The starting design is a 94-residue helical minibinder, set against the tRNA threonylcarbamoyladenosine biosynthesis protein TsaE from Candidatus Firestonebacteria.

Target sequence: MTILHKTNSQAETVKLGEVLGKTLKSGSIVALIGDLGAGKTYLTKGIVKGLGLKAAVRSPTFVIMNIYPGKMPVFHYDCYRLKDESEMEKLGYEEYFYGSGVTVIEWADRIPGIIPKTAVKVDFKIGKDNKREIRIRTNDKLQRTILRGLSI

Starting design: QRDEDKAEIIFYYFYKNYLENGGDITRDEVLNFLMMLIYQFSSERGIPISNGKKYEIAFEILDEVFEIIKNYNPEEAKRRVLELVREKVERYRQ

Co-folded model of the target and the binder:
């Protein structure tokens, strides 16, 4: 099932991320797909906030992953610069994906063979007038929880 | 087979980007790099360190690592940084 949610500001995108973050647990993987400036890092900021972490979230630009520490850390990947999936293998992605935290992956369409089918998939489109269309694909139980948190 | 192979790759990406930025790096960027190393060493070796304690270790050695990166050539910086992180993580093996 799919949630389609439209945001009109960065703050609304952060709020959506916060709602999503409150639903995540250890071992959750969130795959973000969308163009530059579509809101991926703002959604990630919301997820970190929703998990109760206090960190300055920014896209990892020259180290492929940022770790936001806490009881349940967030492993924040940006796959924009990856040439192929073998670079992920060399960096030992499995220790993070299947470890004790939440993994959030920007540009996840760069590593399609590594993204598990159970991942929460989020697609971003830039619409008219700088609006964002954010499509969340996940299981029915998590979907209902997310919709409840959005009050619609 | 060695967990240090992955740690060396992490160091390589970090140091390459440090050089590409003209030797300009922030303390937050070094802290994040250290978190990656500590996570890698503790997880691969099965050493039980809480996530909060991993952060404390990174913060404890941050200034020393920052100085190592700035004052040593890449191979010596790598050796010193990886040895330091390994030593701190190994204390929790018991």
């Amino acid at each position: 099932m799919t949630i389609l949610h439209k945001t009109n500001s960065q703050a609304e995108t952060v709020k959506l991320g916060e709602v999503l973050g409150k639903t995540l647990k250890s071992g959750s993987i969130v795959a973000l797909i969308g163009d530059l400036g579509a809101g991926k890092t703002y959604l990630t900021k919301g997820i970190v906030k929703g998990l109760g972490l206090k960190a300055a979230v920014r896209s990892p630009t020259f180290v492929i992953m940022n770790i936001y520490p806490g009881k349940m850390p967030v492993f924040h990947y940006d796959c924009y610069r990856l040439k192929d999936e073998s670079e992920m293998e060399k960096l030992g992605y499995e220790e993070y994906f299947y470890g004790s935290g939440v993994t959030v992956i920007e540009w996840a369409d760069r590593i399609p063979g590594i993204i598990p089918k159970t991942a929460v998939k989020v697609d971003f489109k830039i619409g008219k007038d700088n609006k964002r269309e954010i499509r969340i694909r996940t299981n029915d139980k998590l979907q209902r929880t997310i919709l409840r948190g959005l009050s619609i | 087979q060695r967990d240090e192979d992955k740690a060396e790759i992490i160091f390589y990406y970090f140091y390459k980007n440090y050089l590409e930025n003209g030797g300009d790096i922030t303390r937050d960027e070094v802290l994040n790099f250290l978190m990656m190393l500590i996570y890698q060493f503790s997880s691969e070796r099965g050493i039980p360190i809480s996530n909060g304690k991993k952060y404390e270790i990174a913060f404890e050695i941050l200034d020393e690592v920052f100085e190592i990166i700035k004052n040593y050539n890449p191979e010596e910086a790598k050796r010193r940084v990886l040895e330091l992180v390994r030593e701190k993580v190994e204390r929790y093996r018991q």

The binder's first helix lies against the target's Phe62, Lys90 and Leu91. Its second covers the stretch from Val63 to Ile67, along with Phe75 and Tyr96, and its third reaches the loop around Pro69. All structures and outcomes here come from prediction, with no affinity measured. Each mutant is built from the best design so far, the incumbent, and compared with it.

## Y13H

The binder's Tyr13 rests against the target's Leu91. What does a smaller, more polar ring do here?

Result: The modelled interaction gets weaker, and the mutant has no reliable placement on the target. Histidine probably covers the nonpolar leucine less well.

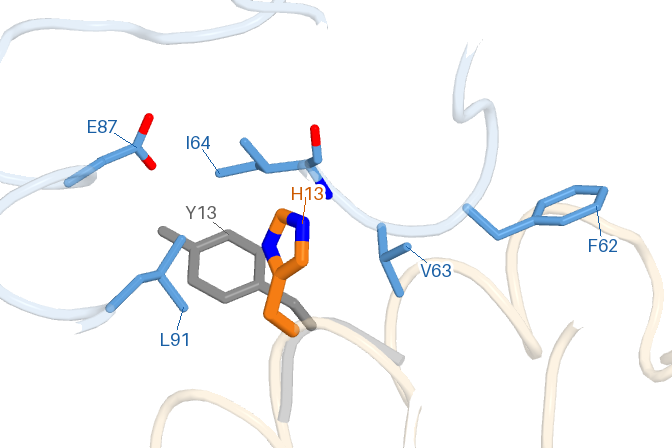
Y13H near the target's Phe62, Glu87 and Leu91, with the old side chain gray, the new one orange and target residues blue. Each close-up shows one of several predicted models, with close polar atoms joined by dashes; the description keeps to bonds found in a majority of the models.

## N17I, N32E, Q40L and Y55F

The binder's Asn17 hydrogen-bonds to the backbone of the target's Phe62, and Asn32 to Asn66 and the Ile67 backbone. Gln40 grazes Leu91, Glu95 and Tyr96, while Tyr55 leans on Pro69. How do these replacements fare together?

Result: The mutant scores far below the incumbent, with no dependable pose. Lost hydrogen bonds are a plausible cause, but no single replacement can be blamed.

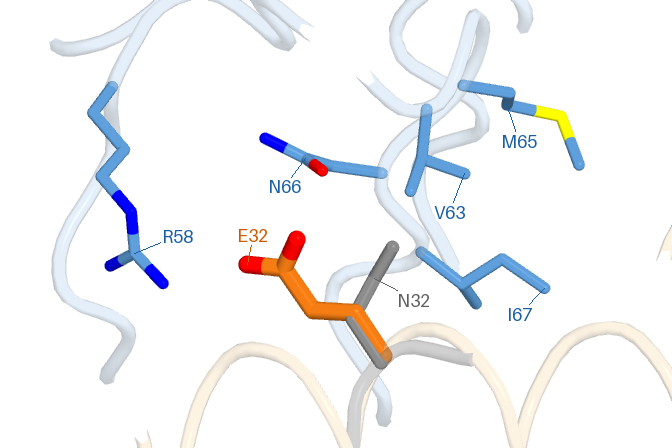
N32E, overlaid on the earlier design's pose, near the target's Met65, Asn66 and Ile67.

## Q1S

Gln1, at the binder's tip, has no lasting contact with the target. Does serine there change anything?

Result: The modelled interaction gets stronger, and Q1S is carried forward. Ser1 also stays clear of the target. The binder's Tyr13 gains a hydrogen bond to the target's Glu87, but the contacts do not explain how.

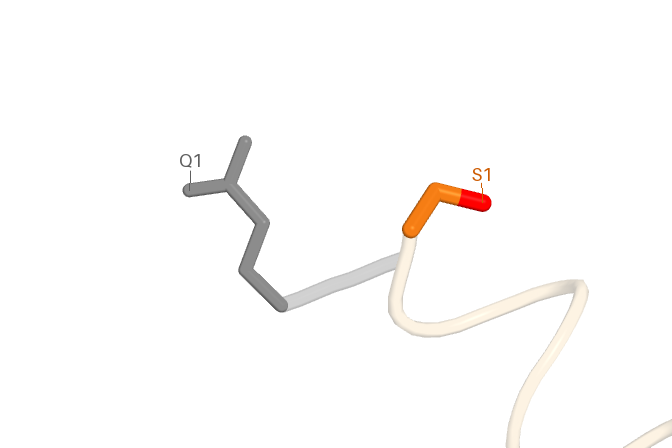
Q1S, with the old binder overlaid on the new pose and no target residue close enough to draw.

## N32H

In the incumbent, the second helix's Asn32 hydrogen-bonds to the target's Asn66 and the backbone of Met65 and Ile67. Can histidine fill that role?

Result: It scores far below the incumbent, and its position is uncertain. A small amide can both donate and accept hydrogen bonds along a strand, and the bulkier ring likely cannot match that geometry.

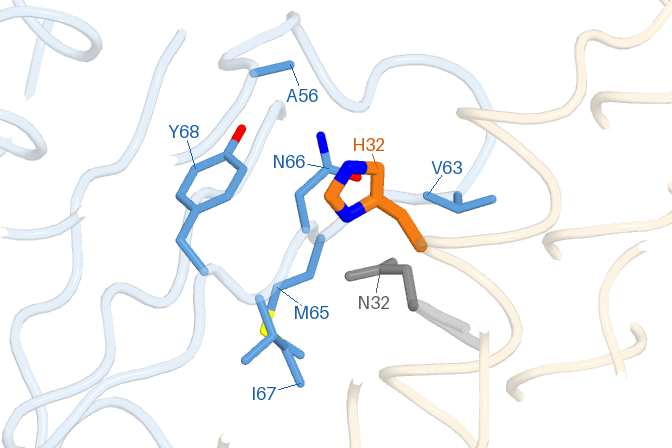
N32H beside the target's Met65, Asn66 and Ile67.

## K6M and M35I

The binder's Lys6 touches the target's Gly92, and Met35 lies against Ile67. What follows from removing a charge at one and adding a branch at the other?

Result: The modelled interaction gets much weaker, with no trustworthy pose. Either replacement, or both, could be responsible.

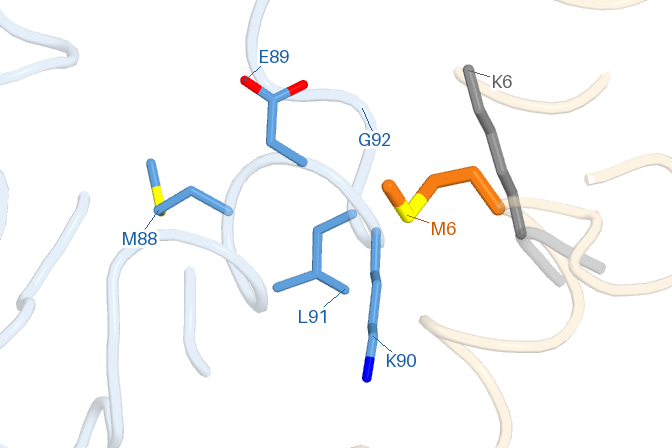
K6M, overlaid on the earlier design's pose, near the target's Glu89, Leu91 and Gly92.

## K6L

Here only the binder's Lys6, next to the target's Gly92, is replaced. How does leucine compare?

Result: This mutant lands far below the incumbent and has no convincing placement. Both nonpolar substitutes remove a positive charge near the target's glutamates, which may be the common problem.

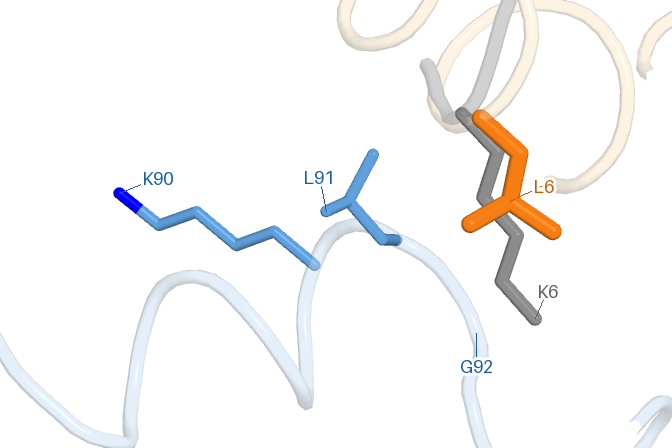
K6L near the target's Lys90, Leu91 and Gly92.

## K6R

The same lysine beside the target's Gly92 becomes arginine. What does a different positive group do?

Result: K6R scores above the incumbent and is kept. Arg6 retains the Gly92 contact and adds a salt bridge to the target's Glu94. Its longer reach and broad charged end probably make that pairing easier.

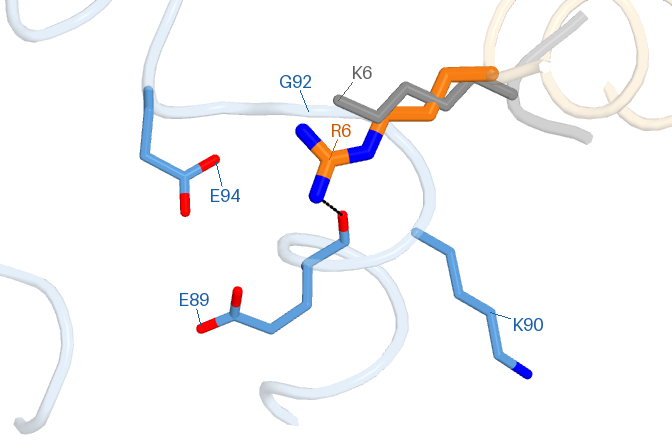
K6R near the target's Glu89, Gly92 and Glu94.

## Y13F

The binder's Tyr13, against the target's Leu91, loses its hydroxyl. Does that group matter?

Result: The modelled interaction gets weaker, although Phe13 touches Glu87 and Leu91, and the binder's Ile9 also reaches Leu91. Tyrosine may suit this spot by combining a large ring with a polar tip, though its hydrogen bond to Glu87 appears only in some models.

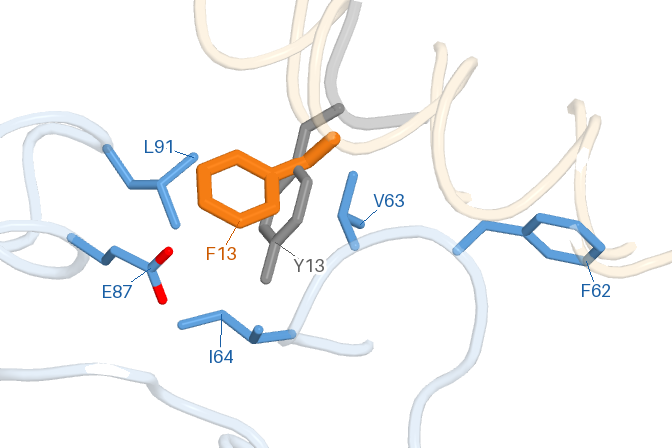
Y13F near the target's Phe62, Glu87 and Leu91.

## F14M, M36E, Q40D and Y55F

The binder's Phe14 meets the target's Phe62, and Met36 nestles against Val63, Met65 and Ile67, its backbone hydrogen-bonded to Tyr96. Gln40 skims the region around Glu95, and Tyr55 touches Pro69. How does this more acidic mutant do?

Result: It scores far below the incumbent, without a credible pose. Glu36 would put charge in a greasy patch and Asp40 might repel Glu95, but neither effect is isolated.

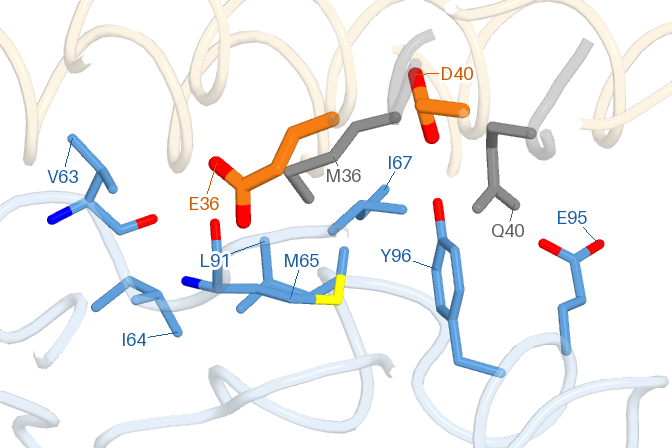
M36E and Q40D near the target's Val63, Met65, Glu95 and Tyr96.

## I9Y, N17E, L19V and Q40K

The binder's Ile9 touches the target's Lys90, and Asn17 contacts Phe62 and hydrogen-bonds to its backbone. Leu19 has no regular partner, and Gln40 only brushes Glu95 and its neighbours. What do a new ring, opposite charges and a shorter side chain bring?

Result: The modelled interaction gets stronger, and all four replacements are carried forward. Tyr9 hydrogen-bonds to Glu87 and lies across Lys90 and Leu91. Glu17 stays against Phe62, trading the backbone bond for a salt bridge with Arg81. Lys40 pairs with Glu95, while Val19 stays off the target.

The binder's Ser43 loses its hydrogen bond to Glu95. Matched charges and wider nonpolar contact likely outweigh the losses, though the credit belongs to the group.

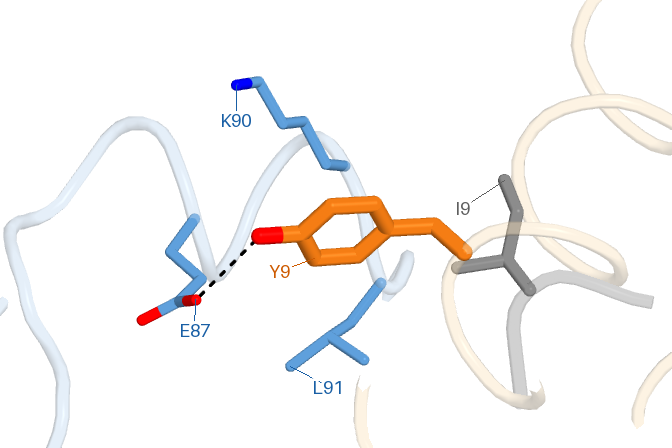
I9Y beside the target's Glu87, Lys90 and Leu91.

## I10T and N21R

On the first helix, Ile10 contacts the target's Leu91 and Asn21 contacts Phe62. What happens when one shrinks and the other grows?

Result: The pair scores above the incumbent and is retained. Thr10 only grazes Val63 and Leu91, while Arg21 stays against Phe62. Arginine can lie favorably along an aromatic ring, but the contacts give no clear reason for the gain.

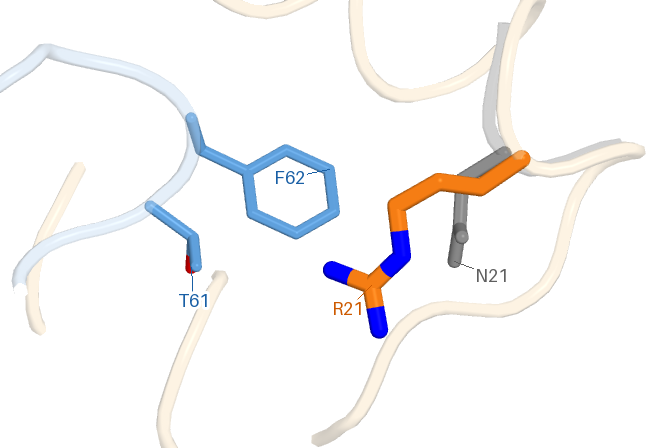
N21R near the target's Thr61 and Phe62.

## E29R

The binder's Glu29 hydrogen-bonds to the target's Thr61 and flanks Phe62. What does reversing its charge do?

Result: The modelled interaction gets much weaker. Arg29 makes no lasting contact, the binder's Tyr9 loses Glu87, and Arg21 ends up near the target's like-charged Arg81. Glutamate's hold on Thr61 may help keep the binder in register.

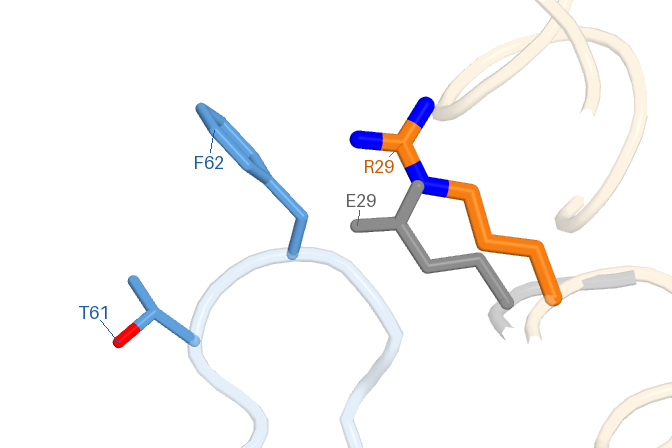
E29R near the target's Thr61 and Phe62.

## E17Q, N32V, Y39N and K40L

The binder's Glu17 and Lys40 form salt bridges with the target's Arg81 and Glu95. Asn32 bonds to the backbone of Met65 and Ile67, and Tyr39 sits against Ile67, Phe75 and Tyr96. How does this set compare?

Result: It comes in far below the incumbent. Gln17 still hydrogen-bonds to Arg81, but both salt bridges go, and Leu40 hardly reaches the target. Val32 touches Val63 and Met65 without the backbone bonds, while Asn39 meets Glu95 and Tyr96 but loses Ile67 and Phe75. Several losses probably add up.

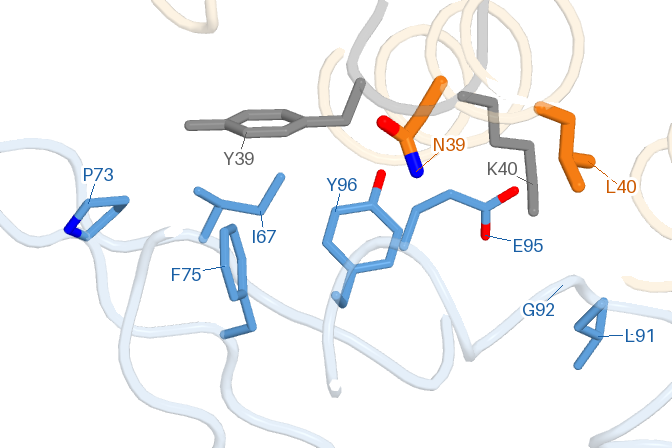
Y39N and K40L near the target's Ile67, Phe75, Glu95 and Tyr96.

## Y18T and M35Y

The binder's Tyr18 lightly touches the target's Phe62, and Met35 rests on Ile67. What comes of removing a ring from the first helix and adding one to the second?

Result: The modelled interaction gets weaker. Tyr35 reaches Pro69 as well as Ile67, and new hydrogen bonds form to the target's Leu91 and Ser100. However, Thr18 has no steady partner, and the binder's Tyr13, Arg21 and Ile25 all lose Phe62. Uncovering that ring may cost more than the additions return.

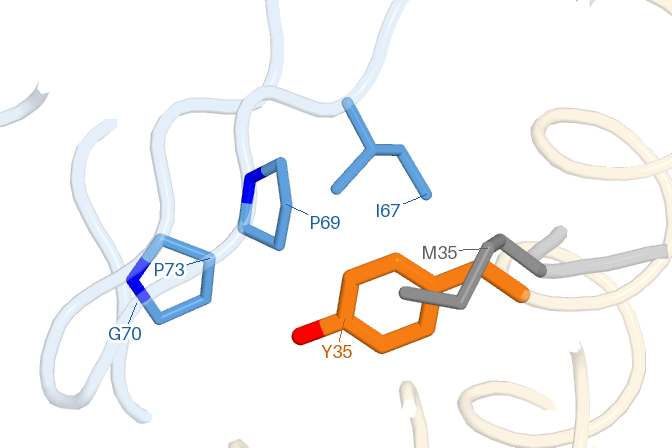
M35Y near the target's Ile67, Pro69 and Pro73.

## E44R

Glu44, on the binder's second helix, has no consistent target contact. What does arginine do in its place?

Result: The mutant scores about level with the incumbent, which stays. Arg44 forms salt bridges with the target's Glu94 and Glu95, but the binder's Tyr13 loses Phe62 and Met36 no longer nestles against Tyr96. The changes may cancel out.

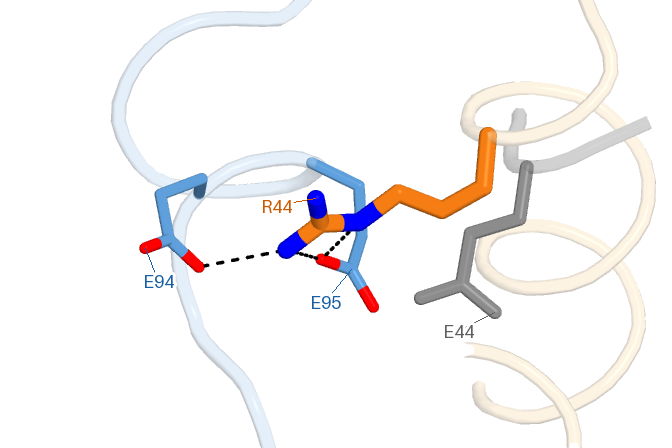
E44R beside the target's Glu94 and Glu95.

## What this target wants

The best design is the I10T and N21R mutant, which also carries Q1S, K6R, I9Y, N17E, L19V and Q40K. It scores far above the start, with a confidently predicted interface.

Final design: SRDEDRAEYTFYYFYKEYVERGGDITRDEVLNFLMMLIYKFSSERGIPISNGKKYEIAFEILDEVFEIIKNYNPEEAKRRVLELVREKVERYRQ

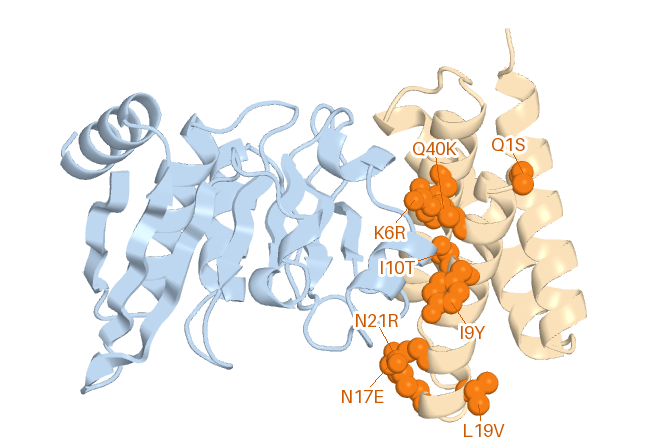
The final complex, with the target pale blue, the binder pale orange and side chains that differ from the start as orange spheres.

The predictions favor a nonpolar centre. The binder's Tyr9 and Tyr13 cover the target's Leu91 beside Glu87, while Met35, Met36 and Tyr39 cover the patch formed by Met65, Ile67, Phe75 and Tyr96. The target's Phe62 is ringed by the binder's Tyr13, Phe14, Glu17, Arg21, Ile25 and Glu29.

Around this, they favor matched polar partners: the binder's Asn32 along the target's strand, Glu29 at Thr61, Arg6 at Glu89 and Glu94, Lys40 at Glu95, and Glu17 at Arg81. Single replacements support binder positions 6, 13, 29 and 32 directly, while the rest relies on grouped changes and modelled contacts.

The predictions argue against a nonpolar residue at binder position 6, histidine or phenylalanine at 13, arginine at 29 and histidine at 32. More tentatively, they discourage acids at 36 and 40, and new contacts that come at the expense of covering the target's Phe62.